The target was the toxin MazF from Pseudomonadota, with this sequence: MRRGDLVSLPLATVDGAPRLALVIQSDLFAAHPSVTILPVTHEVRNTPLFRVPVNPGERNGLDKPCEVMADKAQTVARSTVGDLLGHLAEEDMLAVSRALAVFLGVV

The starting binder was a nanobody, numbered here sequentially along its chain: QVQLVESGGALVQPGGSLRLSCAASGFTISGGVVRWYRQAPGKEREWVAGMGSKGGYISYEDSVKGRFTISRDDARNTVYLQMNSLKPEDTAVYYCNVYTRDNYWGQGTQVTVSS

Computed backbone of the complex, before any changes:
């Protein structure tokens, strides 16, 4: 599990399916017993400052357009992470990182 | 030696079926994301099907939904693609991909659907 991985959270369901999440925790802290993630939603609102649109891509494991919710960072126990689904392209991770920095006031 | 080897590609008639296999050696597919891609002549490689690391989150490209089934057997270190109701537009080289910590690609197997 690395920064940029898309994973499922099976204990946090949305419409009967496990919730999607993007790992944003630095790989330097891979031994930490928790992991910090951004939720991923299929409810597209096109608010680019803190919602990052991501389309299905070669390696990301998405089957339809989604938004990464940079305003909803959460820390969960590493044991609650379900499936690895894929990995975001560097271009999308740069957009997520920028949105997160803006939302958190780290300019 | 690390490799993925696809097999089972063949020439089939429209409406026929094929089962592709993808055997991994030198690493385990357990804990990895498994995927199938295809590349038709003169086109870019496109995603076809995927399955999450624990066998969940199965997804398909729209044109193959209901006809293709991805599966995995972690004990045999093998990924499968069952292809039913084959159409001429399914003609392509089919590639297996496994993402663990590293990203592994097979060399491809040719599927040709022609009457």
């Amino acid at each position: 599990m690395r920064r940029g991985d898309l994973v499922s959270l099976p204990l946090a369901t949305v419409d009967g399916a496990p919730r999607l999440a993007l790992v944003i925790q630095s790989d330097l802290f891979a031994a930490h017993p928790s992991v910090t993630i951004l939720p991923v939603t299929h409810e597209v609102r096109n608010t680019p400052l803190f919602r990052v649109p991501v389309n299905p891509g070669e390696r990301n494991g998405l089957d339809k357009p989604c938004e990464v919710m940079a305003d909803k960072a959460q820390t969960v126990a590493r044991s609650t992470v379900g499936d690895l689904l894929g990995h975001l392209a560097e271009e999308d991770m740069l957009a997520v990182s920028r949105a997160l920095a803006v939302f958190l006031g780290v300019v | 030696q690390v490799q993925l080897v696809e097999s089972g590609g063949a020439l089939v008639q429209p409406g026929g079926s094929l089962r592709l296999s993808c055997a991994a050696s030198g690493f385990t597919i357990s804990g990895g994301v498994v995927r199938w891609y295809r590349q038709a002549p003169g086109k870019e490689r496109e995603w076809v099907a995927g399955m999450g690391s624990k066998g969940g989150y199965i997804s398909y490209e729209d044109s193959v939904k209901g006809r293709f089934t991805i599966s995995r057997d972690d004990a045999r270190n093998t990924v499968y693609l069952q292809m039913n109701s084959l159409k001429p537009e399914d003609t392509a080289v089919y590639y297996c991909n496994v993402y663990t910590r590293d990203n592994y690609w097979g060399q491809g197997t040719q599927v040709t659907v022609s009457s």

All structures and effects on binding came from computation, and none was measured by experiment.

The first change was G to T at position 56, in the binder's CDR2, and the variant ranked above the starting sequence in predicted binding. Glycine had hydrogen-bonded to target D83 through its backbone. Threonine kept that bond and added one from its side chain, while neighboring binder Y57 gained a backbone bond and packing with D83. The loop may therefore have fitted more closely around this aspartate. This variant became the parent sequence.

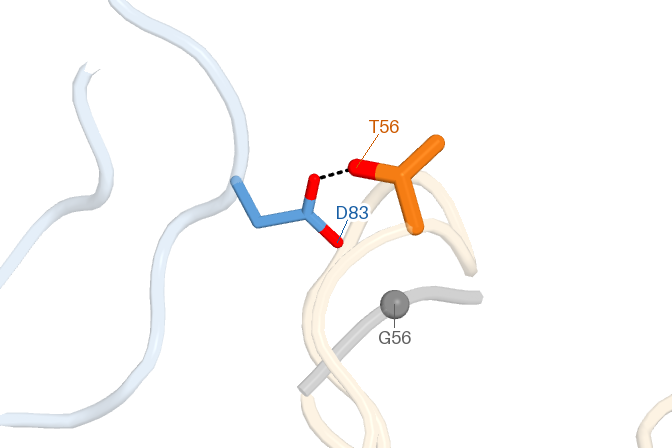
G to T at position 56 is shown near target D83, with the old side chain in gray, the new one in orange and target residues in blue. Dashes in these pictures mark polar contacts in a single prediction; the discussion ignores those that don't recur across predictions.

For S to Y at position 53, also in CDR2, the prediction was a large drop in binding. Serine had rested against target L84 and hydrogen-bonded to D83 and the L84 backbone. The variant could not be placed reliably on the target, perhaps because this close-fitting site had no room for an aromatic ring. S53 was retained.

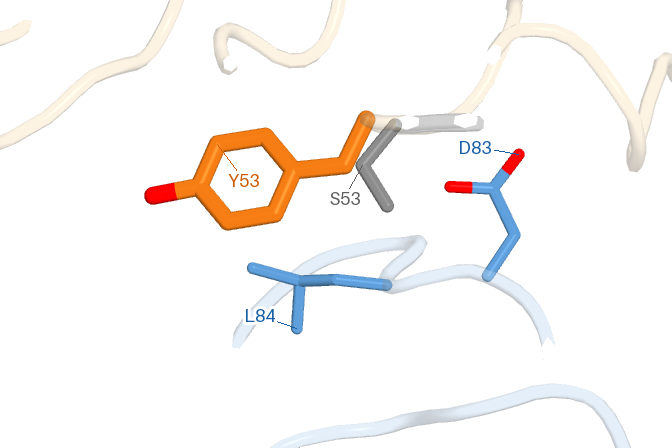
S to Y at position 53 is shown with target D83 and L84.

With K to S at position 54, the modelled complex weakened sharply. This CDR2 lysine had lain against target G82 and bonded to the V81 backbone, while its own backbone bonded to D83. No dependable binding arrangement emerged for serine, whose short side chain probably could not replace lysine's reach. The change was discarded.

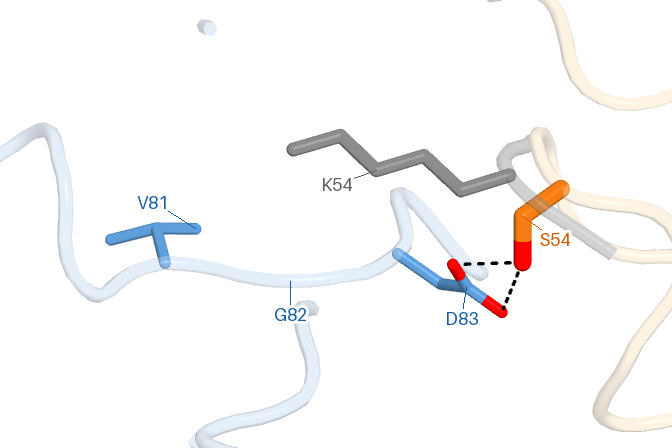
K to S at position 54 is shown with target V81, G82 and D83.

When N was changed to I at position 103, in CDR3, predicted affinity rose. Asparagine had only grazed target R59, whereas isoleucine nestled against both E58 and R59. These charged residues have nonpolar stretches in their side chains, which plausibly suited a hydrophobic partner. Elsewhere, binder K54 gained a hydrogen bond to the target G82 backbone and binder W105 gained one to E58, while binder R35 lost its packing with R59 and binder Y37 its bond to the E58 backbone. I103 joined T56 in the parent sequence.

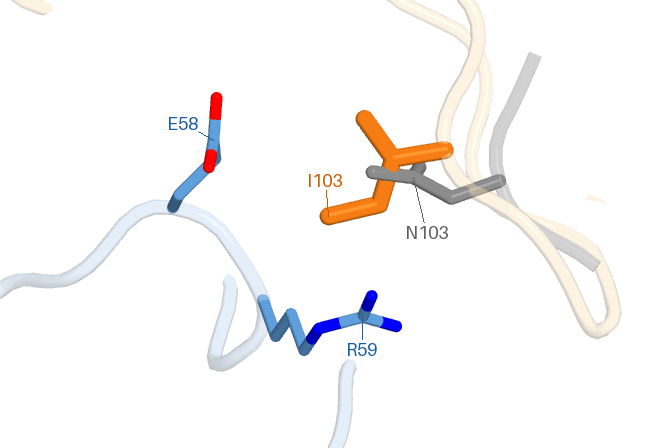
N to I at position 103 is shown with target E58 and R59.

Compared with that parent sequence, the variant with K to Y at position 54 ranked lower in predicted binding. Tyrosine preserved the packing against target G82 and D83 and the backbone bond to D83, but lost lysine's bonds to the V81 and G82 backbones. Bulk alone apparently could not replace a flexible donor able to reach backbone carbonyls, and K54 stayed.

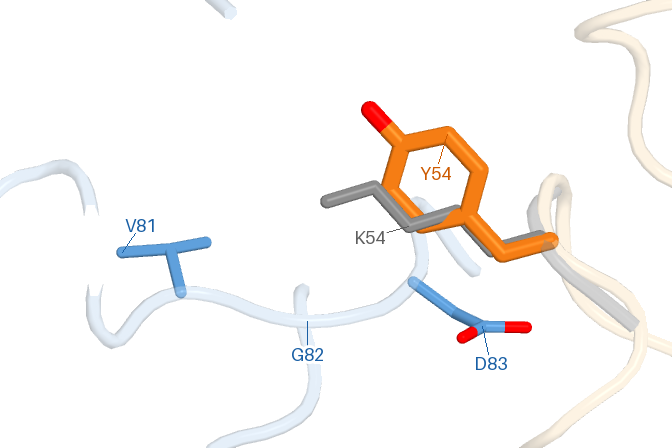
K to Y at position 54 is shown with target V81, G82 and D83.

The prediction for S to P at position 53 was that binding went down. Proline still touched target L84 but made none of serine's hydrogen bonds to D83 or L84. Binder K54 also lost its packing with target G82, and binder W105 its bond to E58. Proline lacks both a backbone NH and a polar side chain, which probably accounted for the loss. It was not adopted.

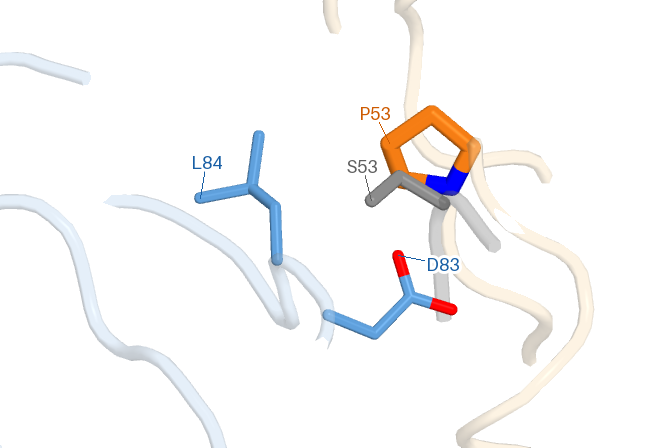
S to P at position 53 is shown with target D83 and L84.

Changing K to V at position 54 loosened the modelled complex. Valine kept the backbone bond and packing with target D83 but gave up the contacts with V81 and G82, and binder W105 lost its bond to target E58. Serine, tyrosine and valine had all fallen short, suggesting that the site needed lysine's combination of length and a charged, hydrogen-donating tip. The parent sequence was unchanged.

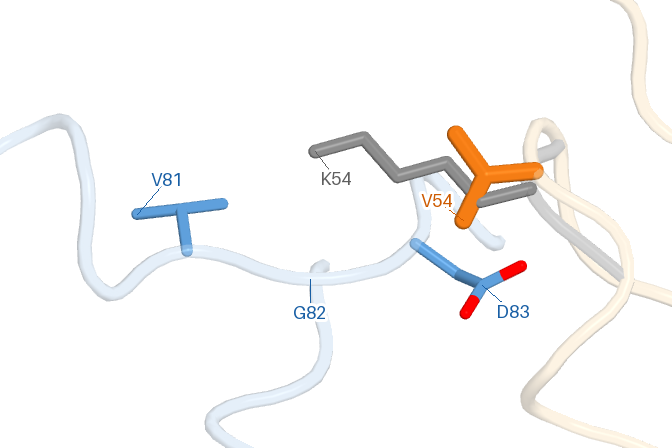
K to V at position 54 is shown with target V81, G82 and D83.

When T was changed to K at position 56, predicted affinity held about level. Lysine kept the backbone bond to target D83 but lost threonine's side-chain bond, and it formed no salt bridge in exchange. That side-chain bond thus seemed dispensable, and the earlier gain might have come from replacing flexible glycine. T56 remained.

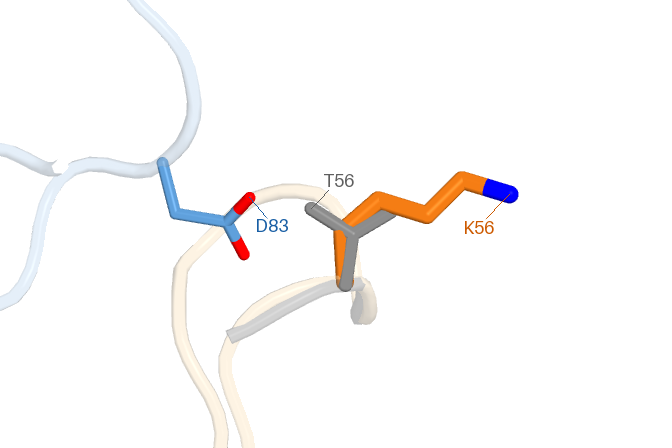
T to K at position 56 is shown with target D83.

The variant with Y to F at position 99, in CDR3, ranked higher than the parent sequence for predicted binding. Both rings lay against target G86 and H87, but removing the hydroxyl removed a hydrogen bond to target R2. The contacts did not explain the gain, although a hydroxyl can cost more to strip of water than its bond repays. F99 was carried forward.

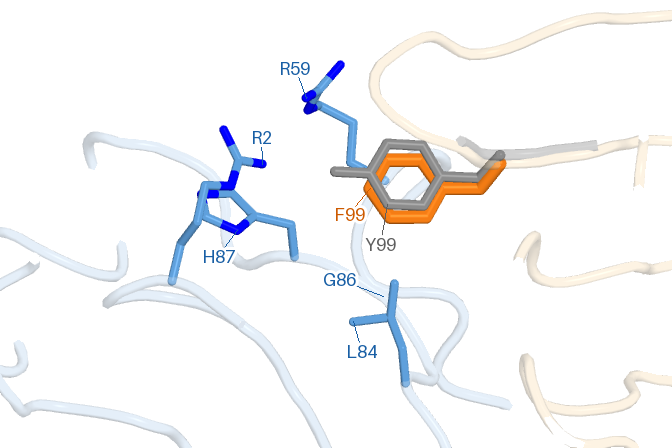
Y to F at position 99 is shown with target R2, R59, L84, G86 and H87.

For S to D at position 53, predicted binding went up. Aspartate preserved serine's packing with target L84 and its bonds to the L84 backbone, but lost the backbone bond to D83 and brought a like charge near that residue. Binder R101 gained contact with target R2, while binder K54 lost its bond to the V81 backbone. Unlike tyrosine or proline, aspartate was both compact and able to sustain the bonds to L84. This may explain why it was tolerated, though the reason for the improvement was unclear. D53 entered the parent sequence.

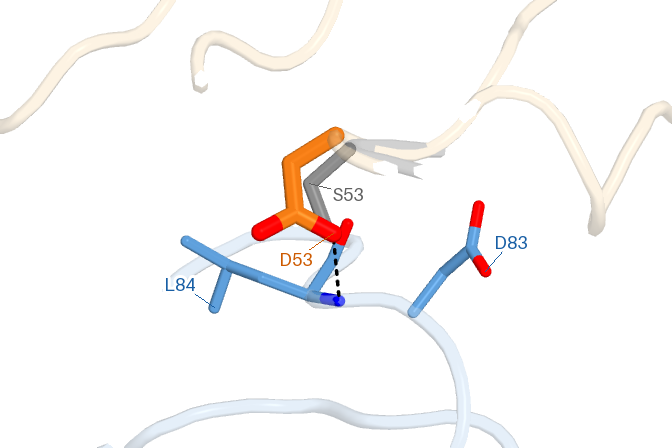
S to D at position 53 is shown with target D83 and L84.

As a result of F to L at position 99, the modelled complex weakened. Leucine touched target R59 and H87, where phenylalanine had covered G86 and H87. Binder R35 also lost its bonds to the target R59 and L85 backbones and its contact with G61. A flat ring probably fitted better over the glycine and helped keep R35 in place, so F99 was kept.

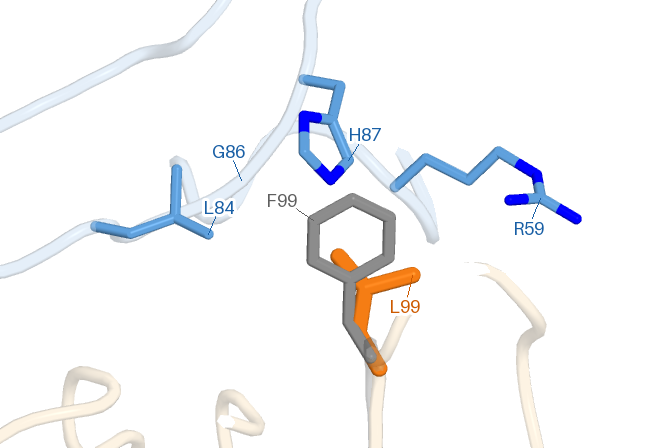
F to L at position 99 is shown with target R59, L84, G86 and H87.

When G was changed to N at position 52, in CDR2, predicted affinity fell steeply. Glycine had made only marginal contact with target D83, L84 and L85, yet the variant yielded no trustworthy model of the complex. An added side chain may have crowded the target or distorted the loop. G52 was retained.

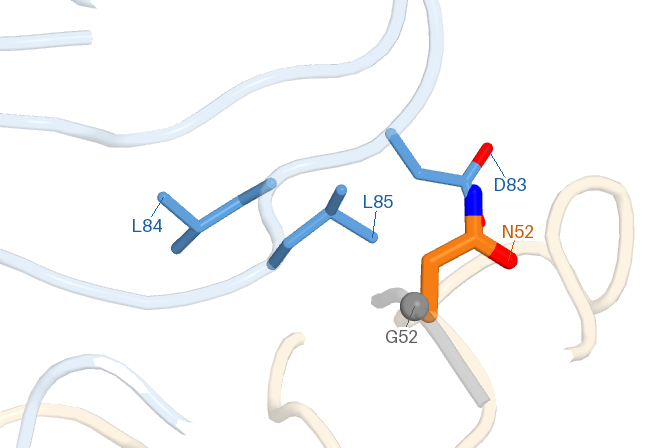
G to N at position 52 is shown with target D83, L84 and L85, with the variant superimposed on the earlier design's pose.

Set against the parent sequence, the variant with Y to F at position 57, in CDR2, ranked about equally for predicted binding. Either ring contacted target S8, P18, L20, D83 and L85, and the backbone bond to D83 persisted. The hydroxyl evidently added little on this largely nonpolar patch, and Y57 stayed.

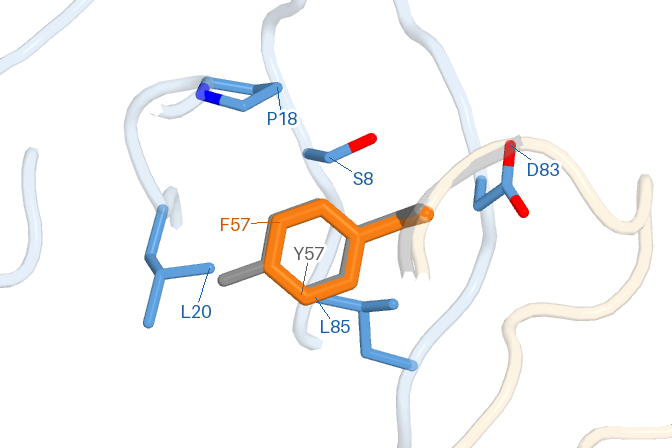
Y to F at position 57 is shown with target S8, P18, L20, D83 and L85.

With Y to D at position 57, the prediction was reduced binding. Aspartate kept the contacts with target S8, D83 and L85 but no longer reached P18 or L20, and binder K54 lost its backbone bond to D83. A carboxylate was probably unwelcome beside nonpolar residues and the acidic D83. The change was rejected.

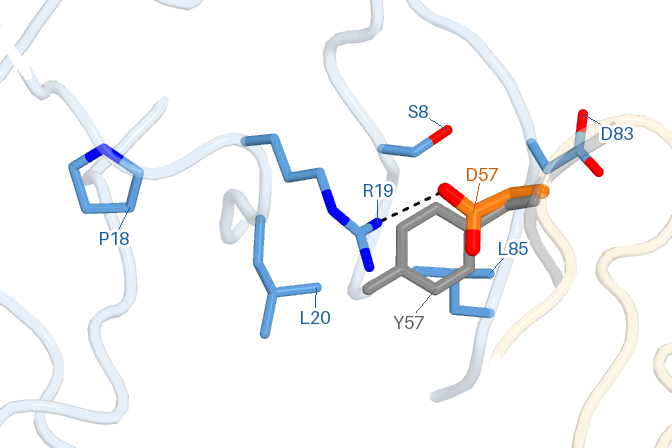
Y to D at position 57 is shown with target S8, P18, R19, L20, D83 and L85.

After T to S at position 56, the modelled complex remained about as stable as before. Serine kept only the backbone bond to target D83, and binder R101 lost its packing with target R2 and its backbone bond to R59. As with lysine, losing threonine's side-chain bond had little apparent cost. The parent sequence kept T56.

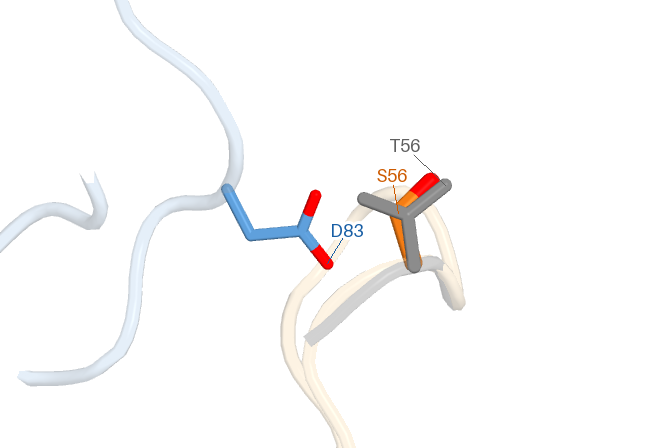
T to S at position 56 is shown with target D83.

When Y was changed to A at position 57, predicted affinity was roughly maintained. Alanine kept the backbone bond to target D83 and touched P18 and D83, but lost S8, L20 and L85. Binder S59 gained contact with target P18, while binder R101 lost its backbone bond to target R59. Since the ring proved dispensable, aspartate's penalty more likely arose from its charge than from its small size. Y57 was left in place.

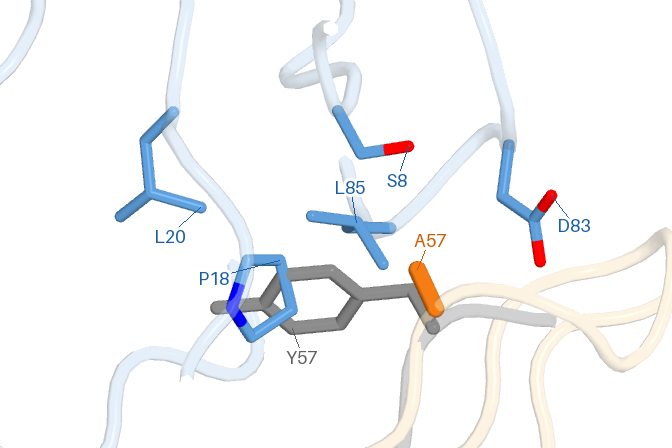
Y to A at position 57 is shown with target S8, P18, L20, D83 and L85.

The best design combined S to D at position 53, G to T at position 56, Y to F at position 99 and N to I at position 103. It was predicted to bind far better than the starting nanobody, through a confidently modelled interface.

Its sequence was: QVQLVESGGALVQPGGSLRLSCAASGFTISGGVVRWYRQAPGKEREWVAGMGDKGTYISYEDSVKGRFTISRDDARNTVYLQMNSLKPEDTAVYYCNVFTRDIYWGQGTQVTVSS

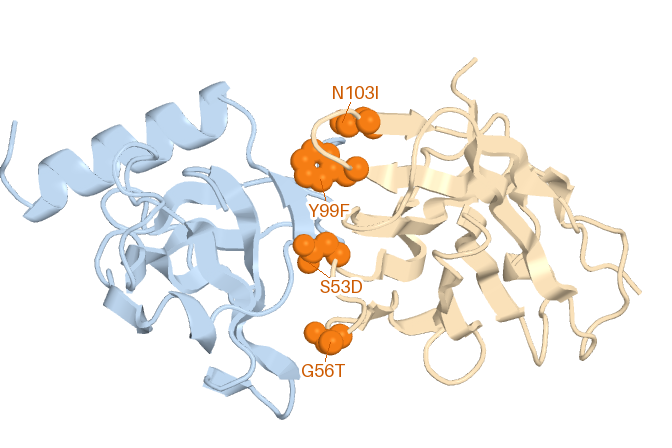
The whole final complex is shown with the target in pale blue, the binder in pale orange and the side chains that differ from the start as orange spheres.

The predictions favored a binder whose CDR2 gripped target G82 to L84, with the backbone of binder positions 54 to 57 bonding to D83. That loop did best with glycine at 52, a compact polar residue at 53, preferably aspartate, and lysine at 54. Threonine, serine and lysine served similarly at 56, as did tyrosine, phenylalanine and alanine at 57. In CDR3, the models preferred phenylalanine at 99 against target G86 and H87, and hydrophobic isoleucine at 103 against E58 and R59. Binder V33, R35, W47, R101 and W105 supplied further contacts, including a salt bridge from R101 to target D5, but were never varied. The changes that the predictions advised against were adding a side chain at 52, placing a bulky ring or proline at 53, replacing the lysine at 54, introducing a negative charge at 57 and giving up the aromatic ring at 99.